# Antibody Fv design against an RNA polymerase sigma-70 ECF-like HTH domain

Target sequence: MTLEEALAQPSARLELLLDLDEALNRLGELDERLVQVVEYHFFAGLSQQEIADKLGVSVRTVRRDWIKAKAWLTRELRAYDPDPPNR

Starting Fv: VH: EVQLVQSGAEVKKPGASVKVSCKASGYTFTDYDIYWVRQAPGQGLEWIGEIDPESLETNFNEKFKSRATLTVDTSTSTAYLELSSLRSEDTAVYYCARQDVDKYWGQGTLVTVSS VL: DIQMTQSPSSLSASVGDRVTITCKASQNVISGYAWFQQKPGKAPKGLIYSNDFLVSGVPSRFSGSGSGTDFTLTISSLQPEDFATYYCQQDSDDSDTFGQGTKVEIK

Here is the predicted structure of the unmutated complex.
């Protein structure tokens, strides 16, 4: 299960959501556009084209940003393996 | 295991076309773009373009846009690069890769263009 | 397009040395730097992405650092298997660009 799939789950744990918020704050210090892409995608449900229109960039740029943000967030949120410790 | 296996070396004359194949396995083919670069002998890497196998959308380095065609066959999990109007400067190793932060690369295809 | 200039173009070093390769972009690059290793006759191999994130399975002696237009790949203790050419790449623009490469030779 990818990070995207884990974050989209209706049963996402409160701890994951709180850690995600903190991680997004840290990501914003490095690259605010990556945070905007994550927030538009995950929380507002926008398509990549809609995000591109909102941000005034190409769909290619949004797609690249999403790949980078997912990789960065996956590293920051490793404690929330899709198969958690009560396994 | 993720693998990308490319077609064999080609020798072409100037003005001809070449079509390089890239067969992917070990993952869901439509989940990742296929990324193409080339490397001329003794030179660095040069981006050619990429294709999304799901939407069929393409992006190209402007240098190649008029001569390069990217296609896929999802039934065989295979991507193709066709480069037309070949010149001697197009002699290079051509690579495909699965577009991710961890790129998985094909083994490369040497295309030699000589008169 | 963002141009990428690496320095040095080549270097020689001994096993155990700290090696530093610098990449300079013509414009600010936000989170889009990657570093690749390539050995003769082989496809490139990813080392670093998003400026300083280590690709899975890459030894911890490799690290990336830098901000804005200046980025650095460091090998903290050079090993014999590190003989290769190294490329930086940016992909935060609509056109990917690579540095010209740095050849690292082991004395």
């Amino acid at each position: 299960m990818t990070l995207e799939e884990a974050l989209a789950q209706p049963s996402a744990r409160l701890e994951l959501l709180l850690d995600l918020d903190e991680a997004l704050n840290r990501l914003g210090e490095l690259d605010e556009r990556l945070v905007q892409v994550v927030e538009y995608h995950f929380f507002a449900g926008l398509s990549q084209q809609e995000i591109a229109d909102k941000l005034g960039v190409s769909v290619r740029t949004v797609r690249r940003d999403w790949i980078k943000a997912k990789a960065w967030l996956t590293r920051e949120l490793r404690a929330y393996d899709p198969d958690p410790p009560n396994r | 295991e993720v693998q990308l296996v490319q077609s064999g070396a080609e020798v072409k004359k100037p003005g001809a076309s070449v079509k390089v194949s890239c067969k992917a396995s070990g993952y869901t083919f439509t989940d990742y773009d296929i990324y193409w670069v080339r490397q001329a002998p003794g030179q660095g890497l040069e981006w050619i373009g990429e294709i999304d196998p799901e939407s069929l959308e393409t992006n190209f380095n402007e240098k190649f846009k008029s001569r390069a065609t990217l296609t896929v066959d999802t039934s065989t999990s295979t991507a193709y690069l066709e480069l037309s109007s070949l010149r001697s400067e197009d002699t290079a190793v051509y690579y495909c890769a699965r577009q991710d932060v961890d790129k998985y690369w094909g083994q490369g295809t040497l295309v030699t263009v000589s008169s | 397009d963002i141009q990428m200039t690496q320095s040095p173009s080549s270097l020689s070093a001994s096993v155990g040395d700290r090696v530093t390769i610098t990449c300079k972009a013509s414009q600010n690059v936000i989170s889009g730097y990657a570093w690749f290793q390539q050995k003769p006759g082989k496809a490139p191999k990813g080392l670093i992405y998003s400026n300083d994130f280590l690709v899975s399975g890459v030894p911890s002696r490799f690290s990336g650092s830098g901000s804005g237009t200046d980025f650095t790949l460091t090998i903290s203790s050079l090993q014999p298997e590190d003989f290769a050419t190294y490329y930086c790449q940016q992909d935060s623009d609509d056109s990917d660009t690579f540095g010209q490469g740095t050849k690292v030779e082991i004395k």

The target is an RNA polymerase sigma-70 ECF-like HTH domain-containing protein from the Bacteroidota/Chlorobiota group. The site is mostly helical and strongly basic: Arg60, Arg63, Arg64, Lys68 and Arg75 lie among Ile67, Ala71 and Trp72, with Leu30 to Leu34 alongside. The starting Fv meets it largely with acidic side chains.

All structures and binding changes here are computer predictions, with no lab measurement behind them. Numbering is sequential along each chain. Fv residues are marked heavy or light, and unmarked residues are the target's. Each trial is made on, and compared with, the best design so far, called the parent.

Trial 1. Light Ser31→Tyr leaves computed binding about level. This CDR-L1 serine hydrogen-bonds to Asp31, whereas the tyrosine lies against Leu30, Leu34, Lys68 and Trp72. The new packing may simply offset the lost bond. The parent stays.

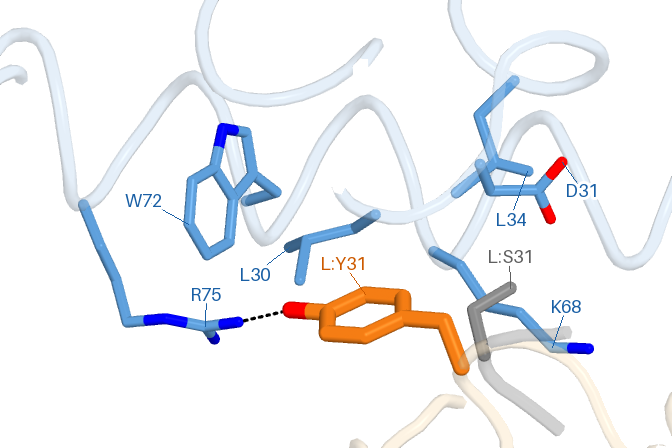
Light Ser31→Tyr near target Leu30, Asp31, Lys68 and Trp72, with the old side chain gray, the new one orange and target residues blue. In every panel, a dashed line is a polar contact in that particular model; the text counts only contacts that most of the models share.

Trial 2. Light Ile30→Gly ranks better and becomes the parent. The isoleucine, in CDR-L1, rests against Asp31, which glycine hardly reaches, and light Ser92 gains a backbone hydrogen bond to Arg33. Removing a greasy side chain from beside a carboxylate may let the loops settle more comfortably.

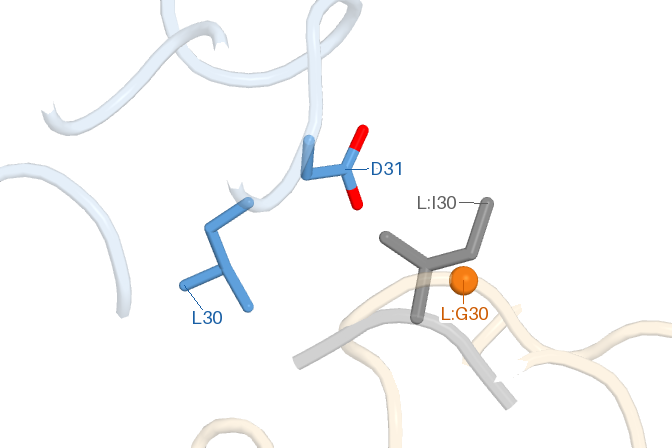
Light Ile30→Gly beside target Leu30 and Asp31.

Trial 3. With light Leu54→Asn/Asp91→Val, computed binding goes down, and the pair is dropped. In CDR-L2, the asparagine adds a backbone hydrogen bond to Arg75. In CDR-L3, valine trades the Lys68 salt bridge for a backbone bond to Arg64. Contacts with Arg33, Arg60 and Ile67 are lost elsewhere, and neither mutation can be singled out.

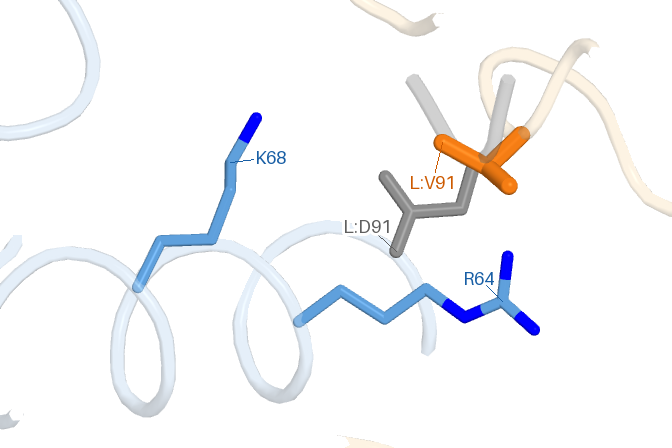
Light Asp91→Val with target Arg64 and Lys68.

Trial 4. Heavy Asp33→Ala scores below the parent. The CDR-H1 aspartate forms salt bridges with Arg63 and Arg64, while alanine makes no lasting contact, and heavy Val101 also leaves Lys68. These arginines appear to need an acidic partner here, so the aspartate stays.

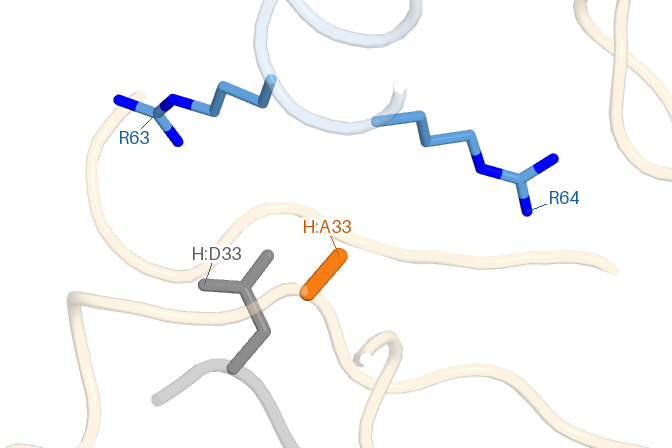
Heavy Asp33→Ala with target Arg63 and Arg64.

Trial 5. Heavy Val101→Glu with light Phe53→Tyr/Val55→Leu ranks worse and is not kept. The CDR-H3 valine covers Ile67, Lys68 and Ala71, but glutamate retains only Ala71. In CDR-L2, the ring at light 53 moves from Trp72 to Arg75, and light 55 makes no stable contact either way. Lost nonpolar packing plausibly outweighs a new contact between light Asn51 and Leu30.

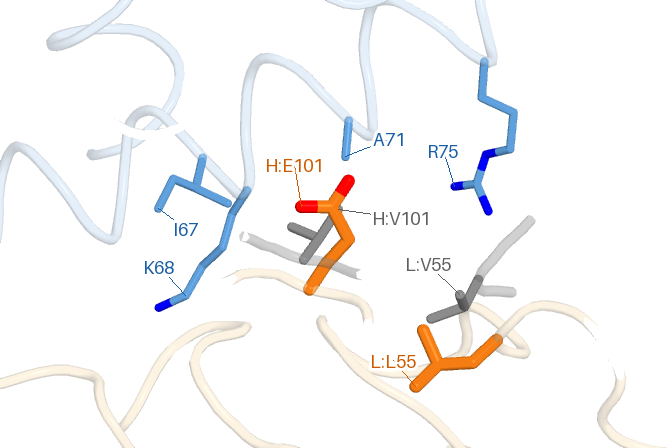
Heavy Val101→Glu and light Val55→Leu with target Ile67, Lys68, Ala71 and Arg75.

Trial 6. Light Asp91→Leu/Asp93→Ile sends computed binding sharply down, and the parent stands. The aspartates supply a salt bridge to Lys68 and a backbone hydrogen bond to Arg60. The mutant cannot be placed reliably, so its contacts are unknown, though stripping charge from CDR-L3 opposite a basic surface is a likely cause.

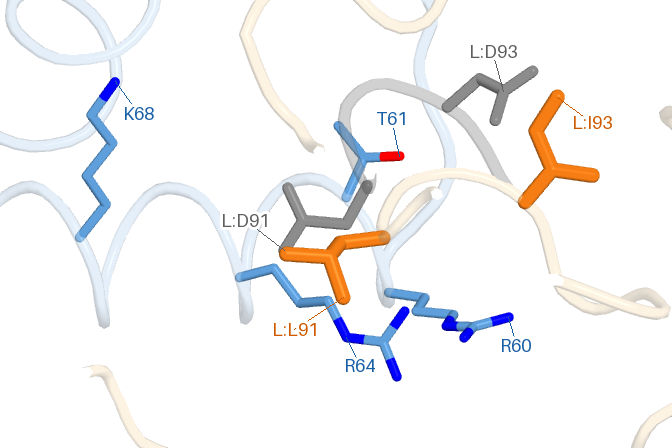
Light Asp91→Leu/Asp93→Ile with target Arg60, Thr61, Arg64 and Lys68.

Trial 7. Heavy Asp52→Glu with light Phe53→Leu/Asp91→Gln scores below the parent and is set aside. The CDR-H2 glutamate preserves the Arg63 salt bridge, and leucine touches Leu30 as well as Trp72. Glutamine lies against Arg64 without the Lys68 salt bridge, and heavy Trp47 leaves Arg60. Which change costs most is unresolved.

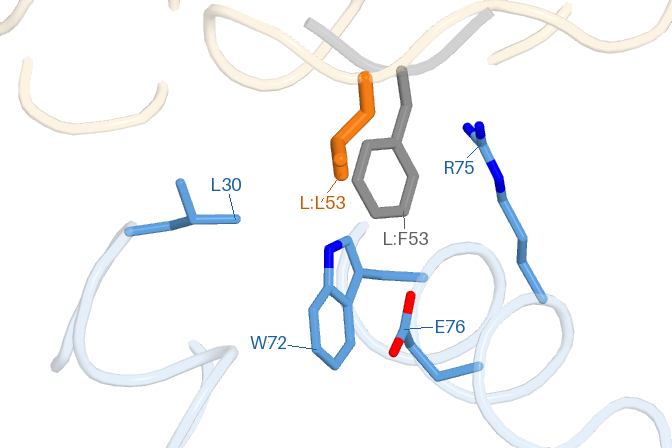
Light Phe53→Leu among target Leu30, Trp72, Arg75 and Glu76.

Trial 8. Light Asn51→Tyr/Ser92→Ala ranks alongside the parent, which is retained. In CDR-L2, asparagine only grazes Leu30, while tyrosine hydrogen-bonds to its backbone and packs against both it and Asp31. The alanine in CDR-L3 loses the backbone bond to Arg33, so gain and loss may cancel.

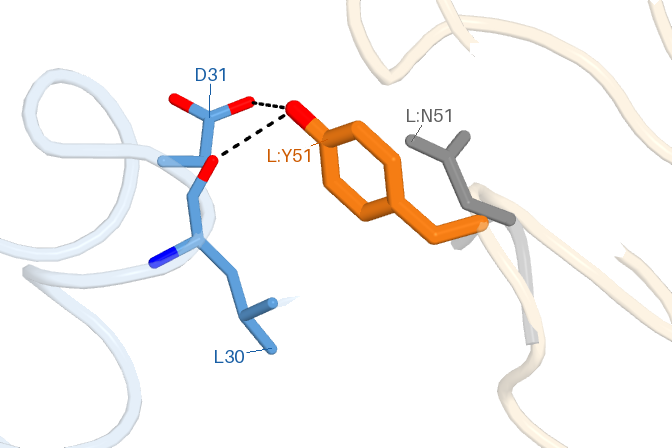
Light Asn51→Tyr beside target Leu30 and Asp31.

Trial 9. Computed binding goes down with light Asp94→Trp. This CDR-L3 aspartate hydrogen-bonds to Ser58 and Thr61, whereas tryptophan merely leans on Ser58. Heavy Trp47 also loses Arg60, and light Ser92 loses Arg33. The two hydroxyls seem better served by a small hydrogen-bond acceptor, and the aspartate stays.

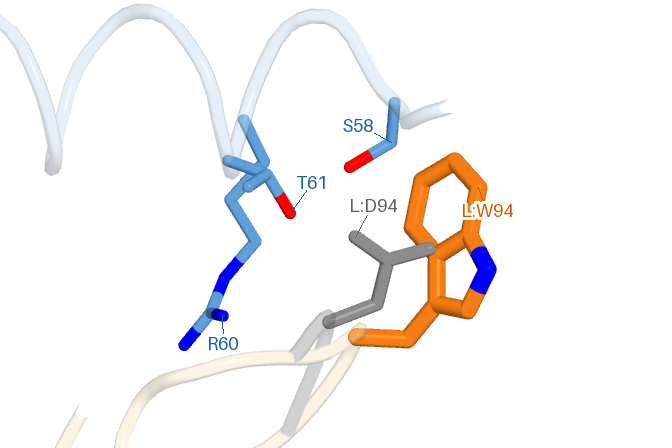
Light Asp94→Trp with target Ser58, Arg60 and Thr61.

Trial 10. Light Ser50→Arg makes no appreciable difference to the ranking and is not kept. The CDR-L2 serine scarcely meets Leu30 and Lys68. Arginine packs against Leu30, and light Asp52 gains a hydrogen bond to Trp72, but extra positive charge near a basic surface may offset these gains.

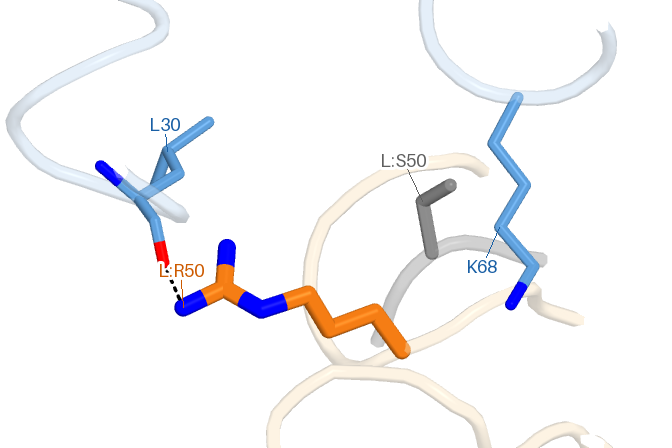
Light Ser50→Arg with target Leu30 and Lys68.

Trial 11. Heavy Asp33→Arg/Glu57→Tyr with light Phe53→Leu ranks worse, leaving the parent in place. Tyrosine gives heavy 57, in CDR-H2, a contact with Arg60, and leucine spans Ala71, Trp72 and Arg75. The arginine, however, replaces the Arg63 and Arg64 salt bridges with positive charge near Arg60 and Arg63. Given trial 4, it is the likeliest cause.

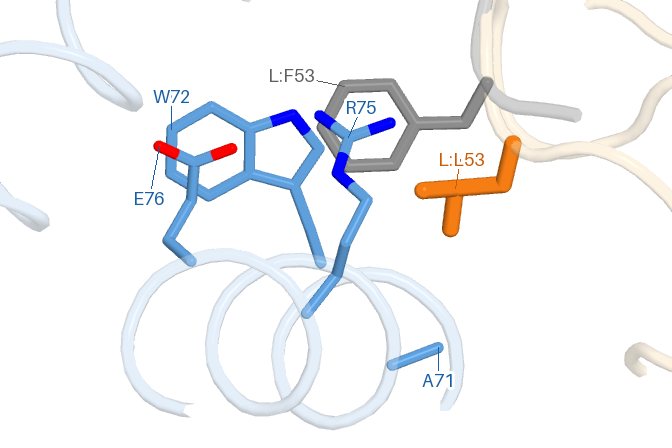
Light Phe53→Leu with target Ala71, Trp72, Arg75 and Glu76.

Trial 12. Light Phe53→Lys scores far below the parent and is dropped. Lysine keeps contact with Trp72 and even adds a salt bridge to Glu76, so the contacts alone do not explain the fall. A positive charge may be poorly tolerated between the indole and nearby Arg75.

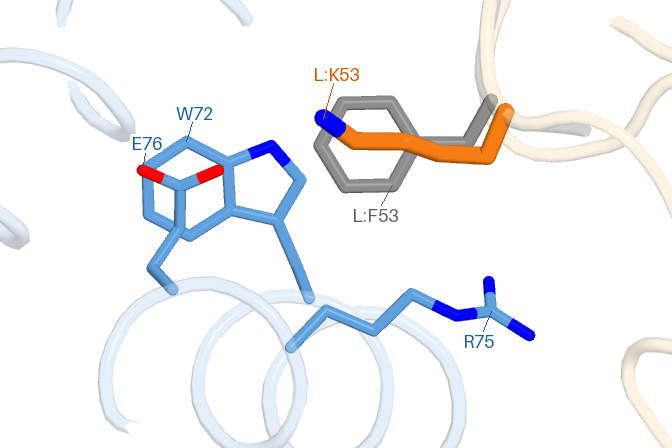
Light Phe53→Lys with target Trp72, Arg75 and Glu76.

Trial 13. For light Phe53→Pro/Leu54→Phe, computed binding goes down, and neither mutation is kept. The contact with Trp72 and a faint one with Arg75 disappear. The Fv shifts, and heavy Asp33 exchanges Arg63 for Arg60, suggesting that this stretch of CDR-L2 helps set the binding orientation.

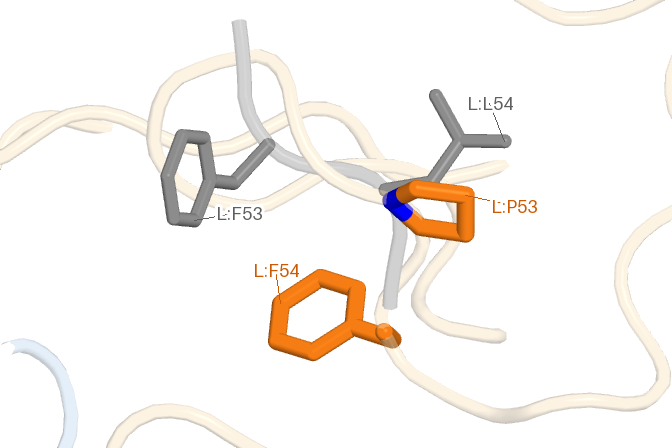
Light Phe53→Pro/Leu54→Phe, with the old Fv laid onto the new pose and no target residue close enough to draw.

Trial 14. Light Ser92→Tyr scores above the parent and replaces it. The backbone hydrogen bond to Arg33 survives, and the ring now packs against that residue too. Aromatic rings suit arginine's long, flat-ended side chain, and this added packing probably accounts for the gain.

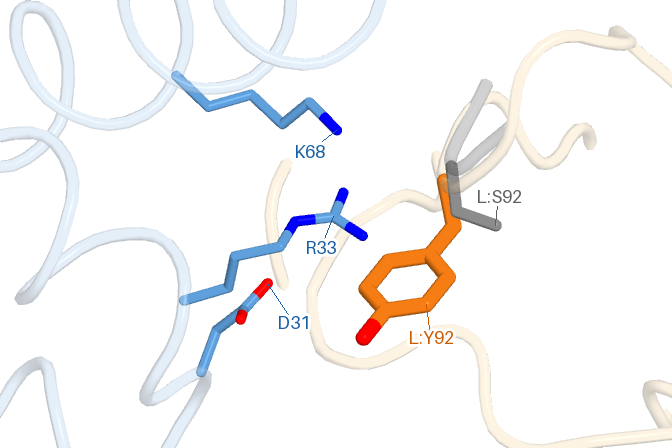
Light Ser92→Tyr with target Asp31, Arg33 and Lys68.

Trial 15. With heavy Glu50→Asp/Asp52→Tyr and light Ser31→Thr, computed binding goes up, and all three carry forward. In CDR-H2, the shorter acid keeps its Arg60 salt bridge but loses Arg64, as does heavy Asp33. Tyrosine packs against Arg63, which the parent's aspartate only brushes. Threonine preserves serine's contacts with Leu30 and Asp31. The new ring may help, but its effect is not isolated.

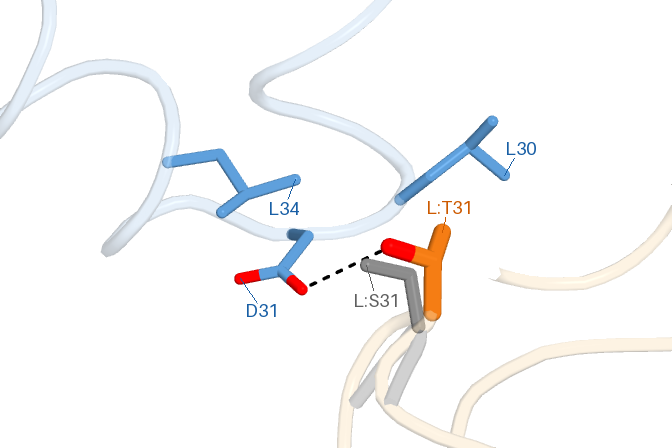
Light Ser31→Thr with target Leu30, Asp31 and Leu34.

Trial 16. Light Asp91→Tyr scores level with the parent, so the aspartate remains. Tyrosine keeps the backbone hydrogen bonds to Arg64 and Lys68 and replaces the Lys68 salt bridge with packing. That bridge thus looks dispensable in this parent, and its loss alone may not explain trials 3, 6 and 7.

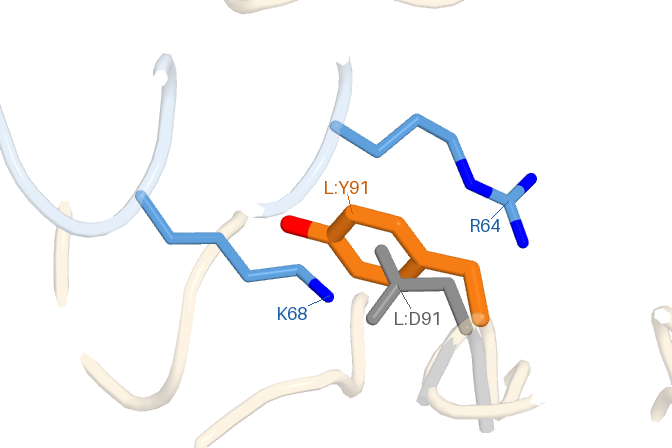
Light Asp91→Tyr with target Arg64 and Lys68.

Trial 17. Light Ser50→Pro/Phe53→Ile ranks better and becomes the parent. Proline adds Ala71 to serine's contact with Lys68, while isoleucine covers Ala71, Trp72 and Arg75 as phenylalanine does in the previous parent. Heavy Asp33 and heavy Asp50 regain salt bridges to Arg64, although light Asp91 loses its backbone bonds. The pair may seat CDR-L2 more snugly, but the credit cannot be divided.

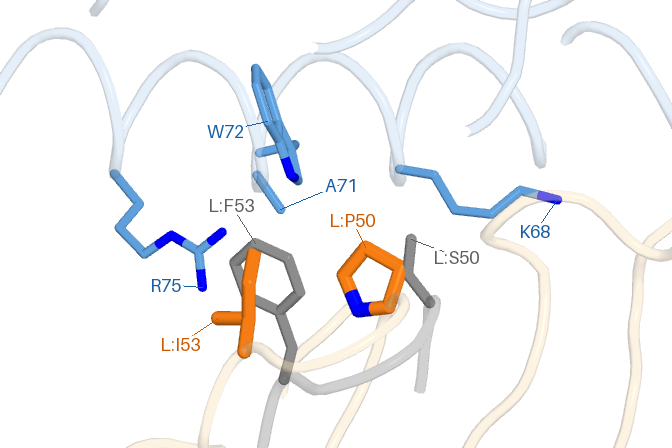
Light Ser50→Pro/Phe53→Ile with target Lys68, Ala71, Trp72 and Arg75.

Trial 18. Heavy Val101→Phe with light Thr31→Arg/Ile53→Trp scores below the parent and is dropped. Phenylalanine firms up a weak contact with Ile67. Arginine reaches Leu34 but loses the side-chain hydrogen bond to Asp31, and tryptophan keeps Arg75 while leaving Ala71 and Trp72. Salt bridges from heavy Asp33 to Arg64 and light Asp94 to Arg60 also go, perhaps because the added bulk disturbs the fit.

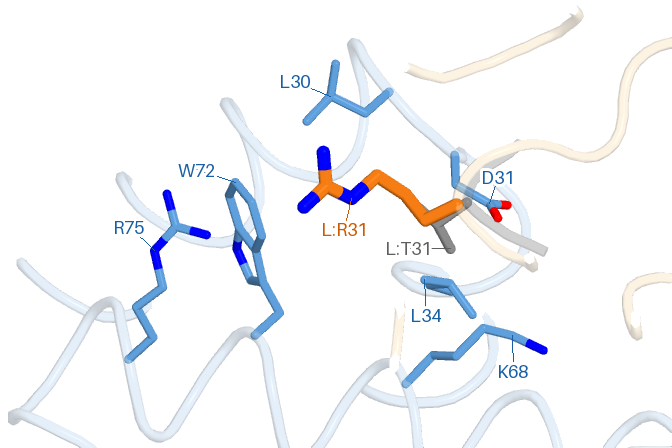
Light Thr31→Arg with target Leu30, Asp31, Leu34, Lys68, Trp72 and Arg75.

The best design is that of trial 17, which ranks far above the start and has a confidently predicted interface. It carries heavy Glu50→Asp/Asp52→Tyr and light Ile30→Gly/Ser31→Thr/Ser50→Pro/Phe53→Ile/Ser92→Tyr.

Final Fv: VH: EVQLVQSGAEVKKPGASVKVSCKASGYTFTDYDIYWVRQAPGQGLEWIGDIYPESLETNFNEKFKSRATLTVDTSTSTAYLELSSLRSEDTAVYYCARQDVDKYWGQGTLVTVSS VL: DIQMTQSPSSLSASVGDRVTITCKASQNVGTGYAWFQQKPGKAPKGLIYPNDILVSGVPSRFSGSGSGTDFTLTISSLQPEDFATYYCQQDYDDSDTFGQGTKVEIK

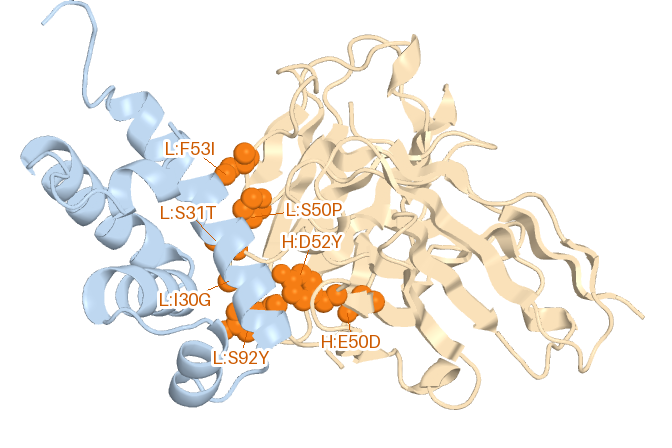
The final complex, with the target pale blue, the Fv pale orange and side chains that differ from the start as orange spheres.

For this target, the predictions favor acidic side chains facing the arginines. Heavy Asp33, Asp50 and Glu57 and light Asp94 and Asp96 pair with Arg60, Arg63 and Arg64, while light Asp52 meets Arg75. Single mutations support heavy Asp33 and light Asp94, which also bonds to Ser58 and Thr61. Opposite Lys68, light 91 accepts either aspartate or tyrosine.

Around those charges, they favor glycine at light 30 and tyrosine at light 92 against Arg33. Heavy Tyr52 on Arg63, light Thr31 on Asp31, and nonpolar light Pro50 and Ile53 over Ala71 and Trp72 are supported only in combination. The predictions argue against removing or reversing the charge at heavy 33, lysine at light 53, tryptophan at light 94, and making light 91 and 93 hydrophobic together.